The target was a DUF3168 domain-containing protein from Streptomyces, possibly a single domain of it.

Target sequence: MDGRVVALGTQATIISGTARSCGLGAIPLSTATPTGAALPYTVLYDLGQIPSGAPFGDPASEAAVLVQVTSYASTADIALATADKVRRAFLQRNAADTDWAFPITLTGYKVIGRESDREDGLGLSGSNYSYVQRFKLHVSTSS

Starting nanobody (VHH), numbered sequentially along the chain: EVQLVESGGGLVQAGGSLRLSCVASGITSFDGDLAWYRQPPGNERDWVATIDGDDTQYADSVKGRFTVSRDNAKNTLYLQMNSLEPEDTATYYCWDWDRYIWGQGTLVTVSS

Predicted structure:
């Protein structure tokens, strides 16, 4: 699986599902300054892939992709609220219960499953509160 | 029953400006976590801007051109759109994070 496609597509879903900036492995660079990043925001970390071999010549046709999303906020209440938006962005179903509420679009791949992996909960990061969540995406090649 | 109604969309030339409004009815306050999204023709709905209290955030594609604001006395959320580009053509929706409701949308068309 192309890790860049997975990371960028997942980032887009977090941005859409939280209505907040999301960085890739760092504080969002799109804010006004590195130290002035607007809170709350999220940071997405790609924690790796576990390919599941498809038979007959396509060993990377499926993978489990593990991602971490860390929410940062100025107060505990806002960190918890931001984490709830992240959880809903990945796991909430649409009103008709026919699909996920927030699509994850990966060019050349299909997200065939999503689940929570674990939550490490509320913490402190310097003077800010943080909330760490991990999710697992099941991804296959689009055909 | 709570409803959000967007207005202010229309046809505008590139480089022009529009101000969108989102009026909430059936509620006593509209001071929570609110956002604007847009859906370009044939595409997914994209985040545009957020206001939560006095804090604002913007998608990179609109920073410096769009300004989100609200008038709590009128239960109205605004989006001031300046320096419009053809890529800004979309149906614009307001979203209320407290109530998890969308407005019906207002169409903005930017011609070159």
């Amino acid at each position: 699986m192309d890790g860049r496609v997975v990371a960028l597509g997942t980032q887009a879903t977090i941005i859409s599902g939280t209505a907040r900036s999301c960085g890739l492995g760092a504080i969002p660079l799109s804010t006004a300054t590195p130290t002035g990043a607007a809170l709350p925001y999220t940071v997405l970390y790609d924690l790796g892939q576990i390919p599941s071999g498809a038979p007959f010549g396509d060993p990377a046709s499926e993978a489990a992709v593990l991602v971490q999303v860390t929410s940062y906020a100025s107060t505990a209440d806002i960190a918890l609220a931001t984490a709830d938006k992240v959880r809903r962005a990945f796991l909430q179903r649409n009103a008709a219960d026919t699909d996920w509420a927030f699509p994850i679009t990966l060019t050349g791949y299909k997200v065939i499953g999503r689940e929570s992996d674990r939550e490490d909960g509320l913490g402190l990061s310097g003077s800010n509160y943080s909330y760490v969540q991990r999710f697992k995406l099941h991804v296959s090649t689009s055909s | 029953e709570v409803q959000l109604v967007e207005s202010g969309g229309g046809l505008v030339q590139a480089g022009g400006s529009l101000r969108l409004s989102c009026v909430a009815s059936g509620i006593t306050s509209f001071d929570g976590d609110l956002a604007w999204y847009r859906q370009p023709p044939g595409n997914e709905r994209d985040w545009v801007a957020t206001i939560d209290g006095d804090d604002t955030q913007y998608a990179d594609s609109v920073k410096g051109r769009f300004t989100v604001s609200r008038d709590n006395a009128k239960n109205t959320l605004y989006l001031q759109m300046n320096s419009l580009e053809p890529e800004d053509t979309a149906t614009y929706y307001c979203w209320d994070w407290d109530r998890y409701i969308w407005g019906q949308g207002t169409l903005v068309t930017v011609s070159s």

All structures and binding outcomes here were predicted by computer, and none was measured.

## Step 1: Gln57 to Asp

The first edit changed the binder's Gln57, in CDR2, to Asp. The glutamine lay against target Arg20 and Ala38 and hydrogen-bonded to the backbone of Ser21 and Pro40. The predicted outcome for engagement of the target was a large loss, and the starting design remained the incumbent. No reliable binding arrangement emerged. Aspartate is shorter, negatively charged and unable to donate hydrogen bonds, so it probably suited this stretch of backbone poorly.

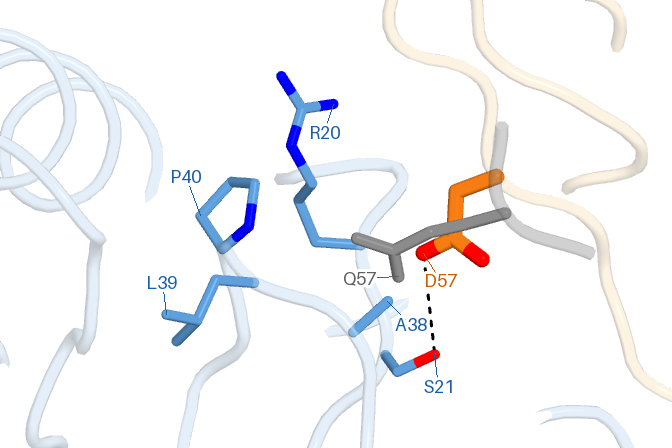
Gln57 to Asp near target Arg20, Ser21, Ala38 and Pro40, with the old side chain in gray, the new one in orange and target residues in blue. Each close-up shows one of several predicted models, with close polar atoms joined by dashes; the text goes by what most predictions agree on, which may be fewer bonds.

## Step 2: Gln57 to Glu

Binder Gln57, with the same contacts to the target's loops, was next changed to Glu. According to the prediction, this variant bound far worse than the incumbent, and it was discarded. Its placement on the target was also uncertain. Because glutamate matches glutamine in length, the likely fault shared with aspartate was negative charge, placed near target backbone carbonyls and the binder's own acidic CDR2 residues.

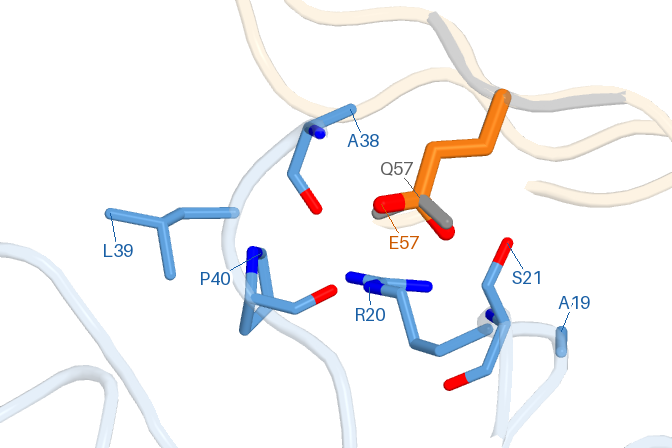
Gln57 to Glu, laid onto the earlier design's pose, with target Arg20, Ser21, Ala38 and Pro40.

## Step 3: Trp97 to Phe

In CDR3, the binder's Trp97 rested on target Gly17, Thr18, Ala19 and Lys85, and was changed to Phe. Carrying this edit, the nanobody was predicted to be a stronger binder, and it became the incumbent. Phenylalanine touched the same residues, while binder Gln57 lost its packing against Ala38. The contacts did not explain the gain, though the smaller ring may have fitted more easily against the target's helices.

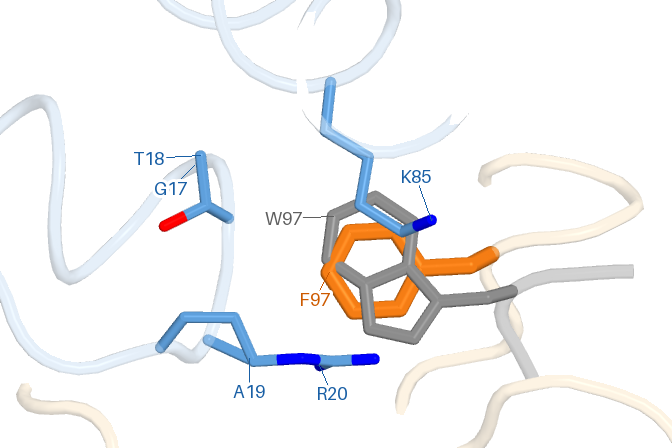
Trp97 to Phe beside target Gly17, Thr18, Ala19 and Lys85.

## Step 4: Asp52 to Tyr

The binder's Asp52, in CDR2, formed a salt bridge with target Arg20 and was changed to Tyr. In the model, this rendered the binder far less sticky toward the target, and the edit was dropped. The variant had no trustworthy docked position. Tyrosine removed a charge partner of Arg20 and probably crowded the site with its ring.

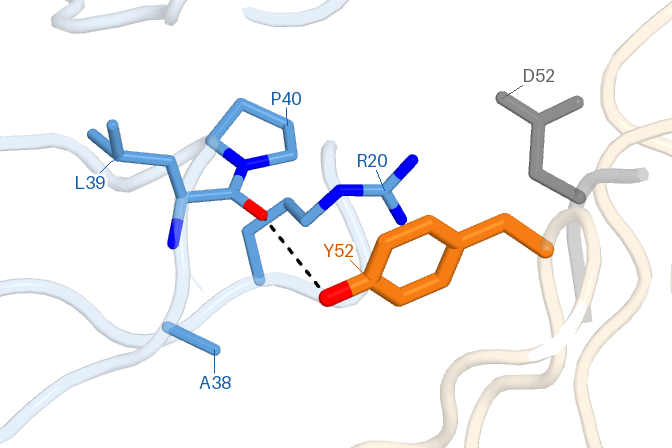
Asp52 to Tyr with target Arg20, Ala38, Leu39 and Pro40.

## Step 5: Thr50 to Arg

Binder Thr50, a CDR2 residue hydrogen-bonded to the backbone of target Ala19, was changed to Arg. The edit was predicted to be highly detrimental to binding and was not kept. The complex could not be modelled with confidence. A long, positive side chain probably lacked room so close to the backbone, and may have been repelled by target Arg20 and Lys85.

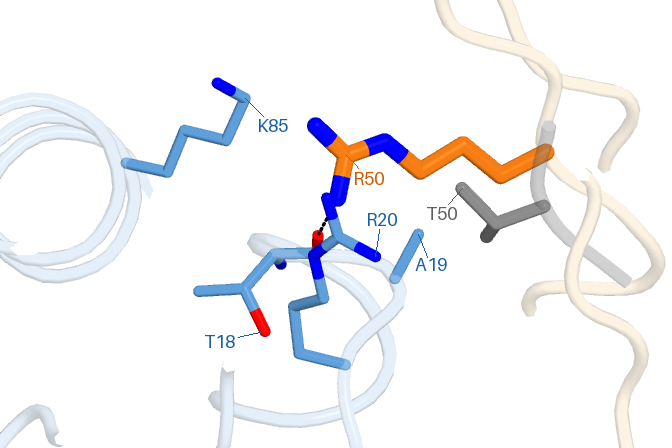
Thr50 to Arg near target Ala19, Arg20 and Lys85.

## Step 6: Asp55 to Leu

This step changed the binder's Asp55, a CDR2 residue with no consistent target contact, to Leu. The computed outcome for engagement of the target was a loss, so the incumbent stood. Leucine did pack against target Pro40, but the added contact brought no net benefit. The aspartate may have helped indirectly, by shaping the CDR2 turn or by supplying negative charge in the vicinity of Arg20.

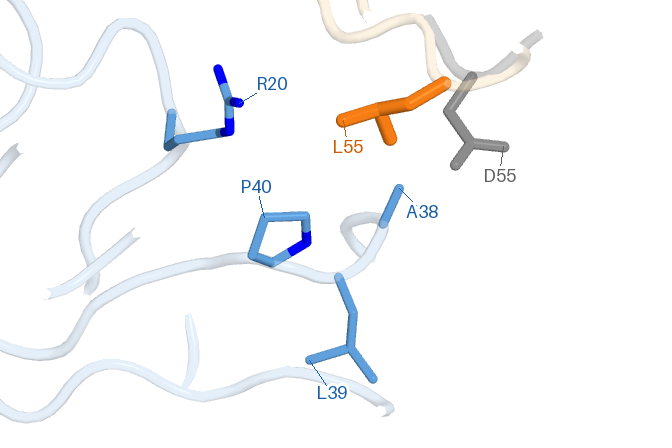
Asp55 to Leu with target Arg20, Ala38, Leu39 and Pro40.

## Step 7: Asp33 to Trp

In CDR1, binder Asp33 made salt bridges with target Arg20 and Lys85, and was changed to Trp. According to the prediction, the variant bound far worse than the incumbent, and it was rejected. No dependable complex was obtained. A bulky, neutral ring could not offset the positive charges, although this edit alone did not distinguish lost charge from added size.

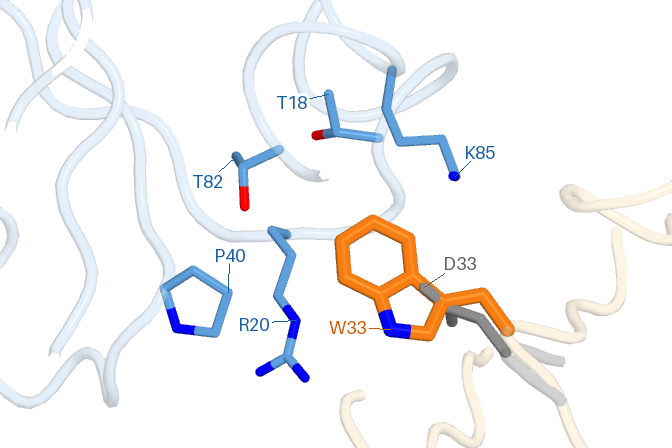
Asp33 to Trp near target Thr18, Arg20 and Lys85.

## Step 8: Tyr100 to Gln

The binder's Tyr100, in CDR3, lay against target Arg88 and Gln92 in the incumbent and was changed to Gln. The resulting nanobody was predicted to be about as strong a binder as before, and tyrosine was retained. Glutamine hydrogen-bonded to the same target residues. Elsewhere, binder Gln57 gained packing on Arg20, and binder Lys63 a hydrogen bond to the backbone of Ser30. Polar bonding apparently substituted for ring packing on this polar patch.

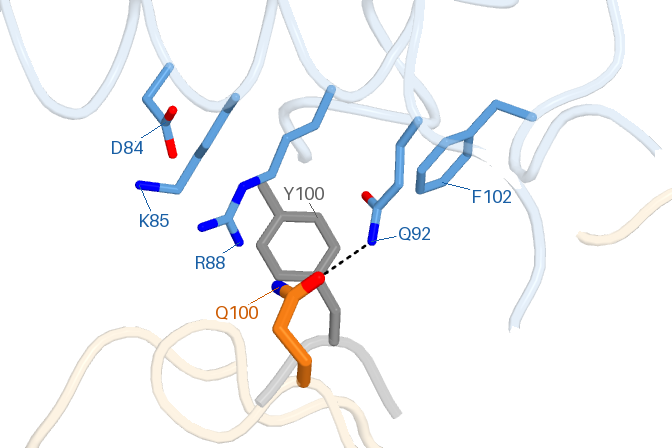
Tyr100 to Gln with target Arg88, Gln92 and Phe102.

## Step 9: Asp33 to Ser

Binder Asp33, the charge partner of target Arg20 and Lys85, was changed to Ser. In the model, the edit left the binder much less sticky toward the target, and it was set aside. The binding orientation was poorly defined. Since serine is small, crowding was an unlikely cause, which pointed to the missing negative charge.

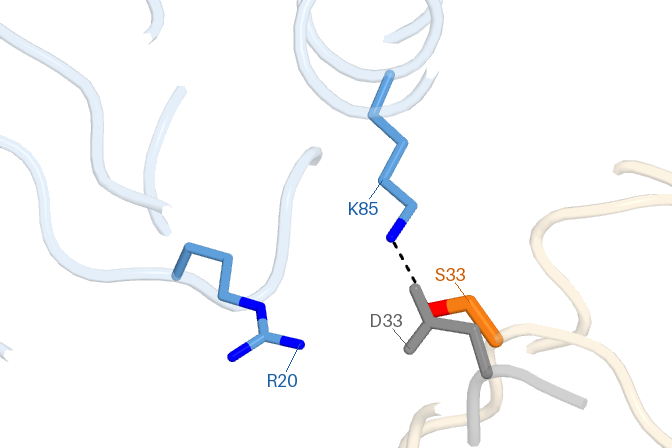
Asp33 to Ser beside target Arg20 and Lys85.

## Step 10: Asp33 to Gln

The same binder aspartate, bridging target Arg20 and Lys85, was then changed to Gln. This edit was predicted to be severely detrimental to binding, and the incumbent was unchanged. Again the model found no convincing placement. An amide can accept hydrogen bonds from arginine and lysine, but that was apparently no replacement for ion pairing.

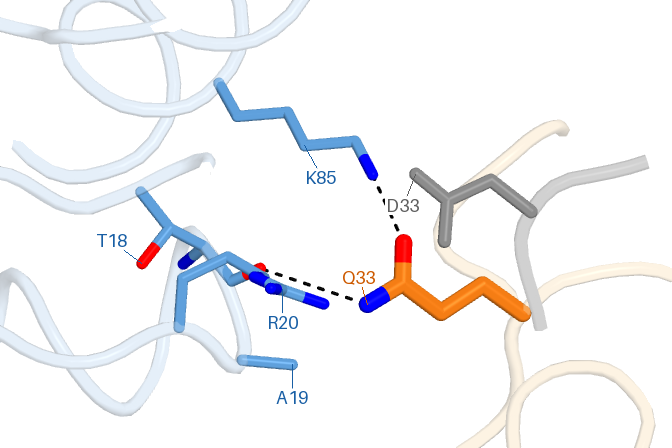
Asp33 to Gln near target Ala19, Arg20 and Lys85.

## Step 11: Asp33 to Glu

Here the binder's Asp33, paired with target Arg20 and Lys85, became Glu. The predicted outcome for engagement was a loss, though a milder one than with the neutral replacements, and aspartate stayed. Glutamate preserved the salt bridges to Arg20 and Lys85. Charge therefore seemed to hold the complex in place, while the extra methylene probably gave a poorer geometry or cost more flexibility on binding.

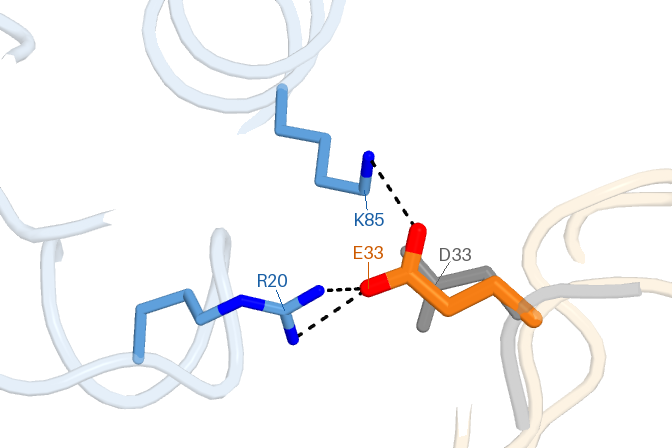
Asp33 to Glu with target Arg20 and Lys85.

## Step 12: Phe97 to Val

Binder Phe97, introduced in step 3 and covering target Gly17, Thr18, Ala19 and Lys85, was changed to Val. According to the prediction, the variant bound worse than the incumbent, and phenylalanine was kept. Valine retained only Lys85 from that group, and its backbone hydrogen-bonded to Arg88. Elsewhere, binder Gln57 gained a hydrogen bond to Ser21, Asp98 a salt bridge with Lys85, and Tyr100 packing on target Phe102. These additions seemingly did not compensate for uncovering the surface from Gly17 to Ala19.

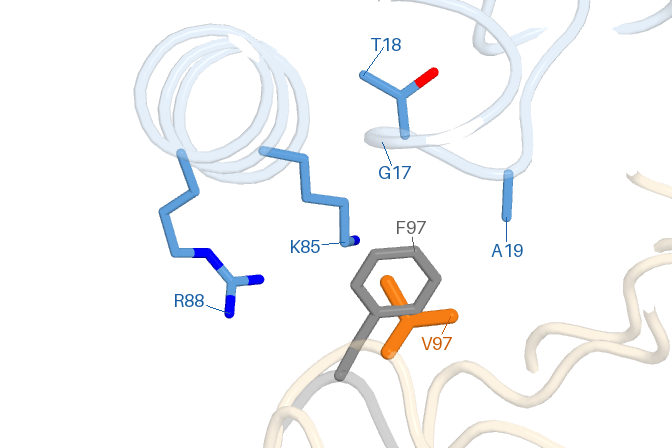
Phe97 to Val with target Gly17, Thr18, Ala19, Lys85 and Arg88.

## Step 13: Asp33 to Tyr

The binder's Asp33, still salt-bridged to target Arg20 and Lys85, was changed to Tyr. With this edit the nanobody was expected to be a far weaker binder, and it was not carried forward. No credible bound arrangement was found. Tyrosine fared like tryptophan, serine and glutamine, suggesting that neither a ring nor a polar group could stand in for the carboxylate.

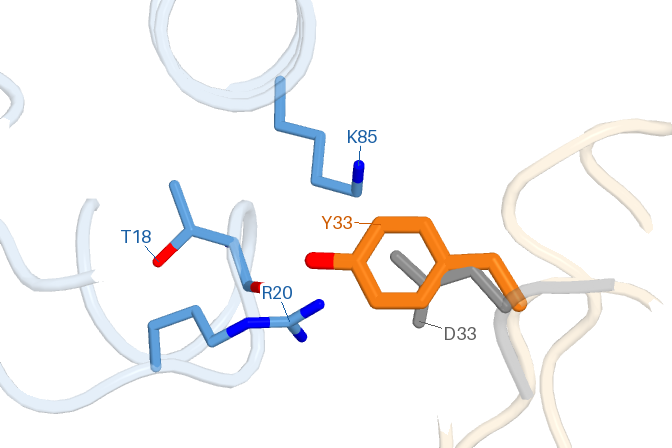
Asp33 to Tyr, laid onto the earlier design's pose, with target Thr18, Arg20 and Lys85.

## Step 14: Gln57 to Met

In the incumbent, binder Gln57 hydrogen-bonded to the backbone of target Ala38 and Pro40, and this step changed it to Met. The modelled binder was about as sticky toward the target as before, so the incumbent remained. Methionine gave up those bonds and leaned on Arg20 instead. The even exchange suggested that the hydrogen bonds were replaceable, and supported charge as the problem in steps 1 and 2.

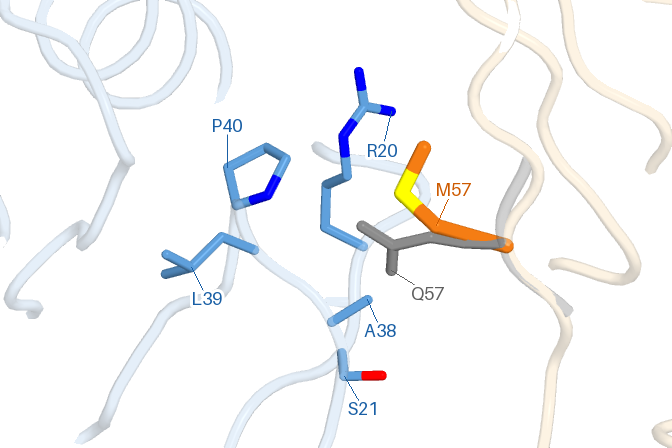
Gln57 to Met near target Arg20, Ala38 and Pro40.

## Step 15: Asp52 to Ala

Binder Asp52, ion-paired with target Arg20, was changed to Ala. The edit was predicted to be detrimental to binding and was discarded. Alanine made only marginal contact with Arg20, so the lost salt bridge was the likely cause. The penalty was smaller than with tyrosine, consistent with bulk doing additional harm at this position.

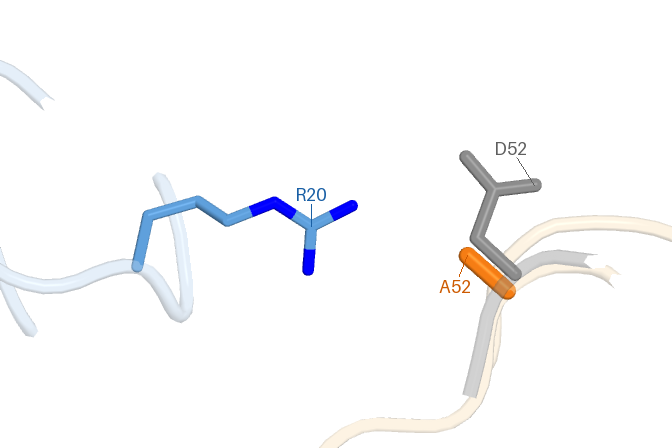
Asp52 to Ala beside target Arg20.

## Step 16: Gln57 to Trp

The binder's Gln57, bonded to the backbone of target Ala38 and Pro40, was changed to Trp. The computed outcome for engagement of the target was an improvement, and the variant, which also carried Phe97, became the incumbent. Tryptophan packed against Arg20 and Pro40. Its broad ring probably covered more of this surface than glutamine or methionine could, and aromatic faces interact favorably with both arginine and proline.

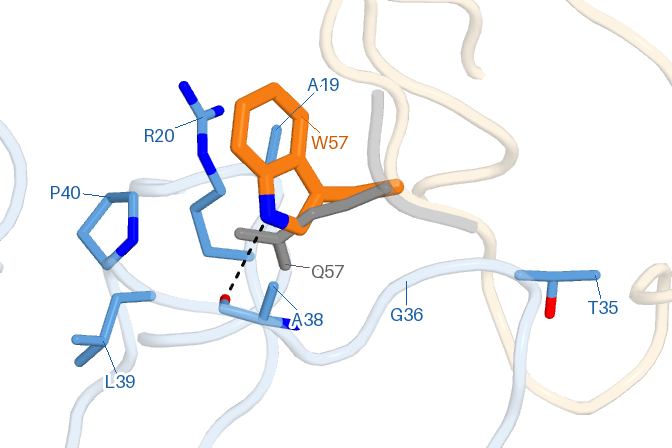
Gln57 to Trp with target Arg20, Ala38, Leu39 and Pro40.

## Step 17: Trp95 to Met

At the base of CDR3, binder Trp95 only grazed target Phe102 and was changed to Met. According to the prediction, this variant bound better than the incumbent, and it took over that role. Methionine had no persistent target contact, and binder Phe97 lost its packing on Thr18. The contacts thus did not account for the gain. A slimmer, more flexible side chain may have let neighboring binder residues settle more favorably.

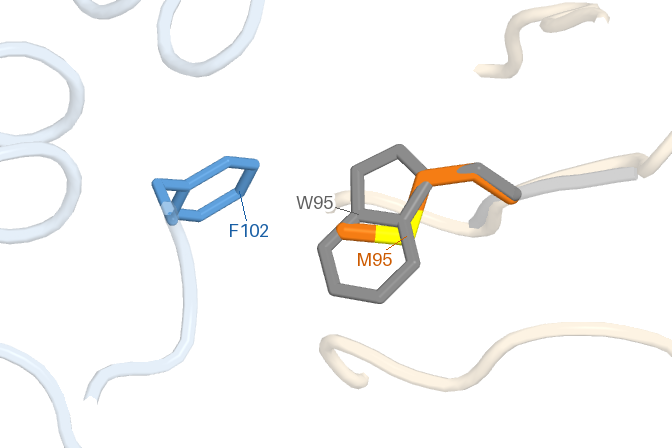
Trp95 to Met with target Phe102.

## Step 18: Tyr100 to Leu

Binder Tyr100, resting on target Arg88 and Gln92, was changed to Leu. Carrying this edit, the nanobody was predicted to be a much weaker binder than the incumbent, and tyrosine was kept. Leucine scarcely reached either residue, although binder Trp57 gained a hydrogen bond to the backbone of Ala38. Leucine offers neither tyrosine's flat ring nor glutamine's polar tip, so it probably had no good way to engage this patch.

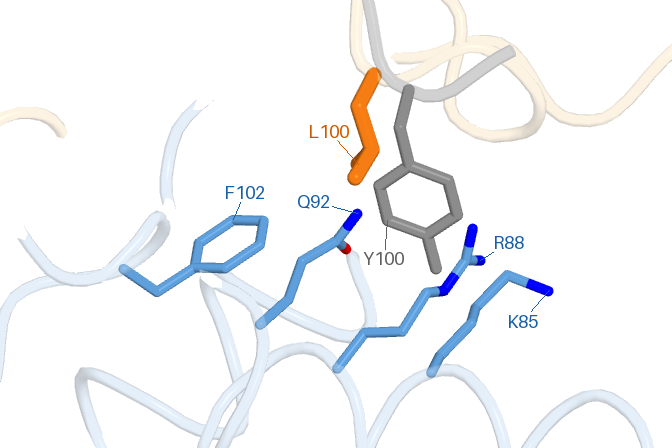
Tyr100 to Leu near target Arg88, Gln92 and Phe102.

## The final design and the target's preferences

The best design was the incumbent from step 17, combining Trp97 to Phe, Gln57 to Trp and Trp95 to Met. It was predicted to bind far better than the starting nanobody, with a confidently modelled interface.

Final sequence: EVQLVESGGGLVQAGGSLRLSCVASGITSFDGDLAWYRQPPGNERDWVATIDGDDTWYADSVKGRFTVSRDNAKNTLYLQMNSLEPEDTATYYCMDFDRYIWGQGTLVTVSS

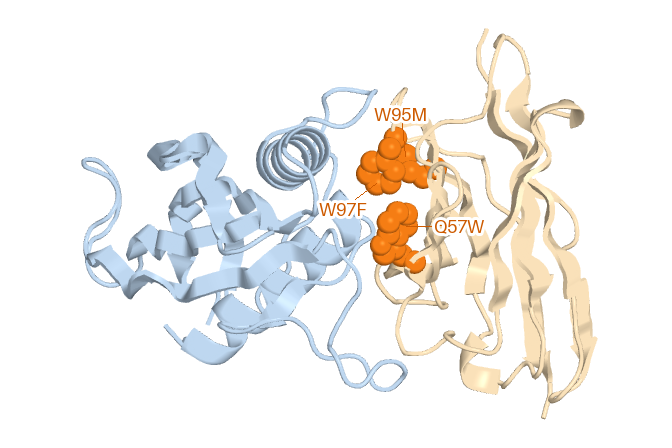
The whole final complex, with the target in pale blue, the binder in pale orange and the side chains that differ from the start as orange spheres.

The predictions favored a binder built around the positive charges of target Arg20 and Lys85. Binder position 33 needed an acid, with Asp preferred to Glu. Asp was also favored at positions 52 and 55, although the final model showed no steady contact for either. Thr50 supplied a compact hydrogen-bonding group for the backbone of target Ala19.

Around this center, the predictions favored aromatic side chains sized to their sites: Trp57 against target Arg20 and Pro40, where it also bonded to the backbone of Leu39, and Phe97 over Gly17, Ala19 and Lys85. Position 100 needed to engage target Arg88 and Gln92, which Tyr and Gln did about equally well. Met was preferred to Trp at position 95, for reasons that remained unclear.

Framework residues completed the modelled interface but were never varied. Binder Tyr37 met target Ser16, Trp47 lay on Ile15, Ala19 and Arg20, Glu44 bonded to Thr105, Lys63 reached Ser30 and Ala32, and the binder's Trp102 packed on the target's Phe102.

The predictions argued against neutral replacements for binder Asp33 or Asp52, acids at position 57, Arg at 50, Val at 97, and Leu at 55 or 100. They favored keeping the charge pairing intact and fitting rings around it, since extra contacts alone did not ensure better predicted binding.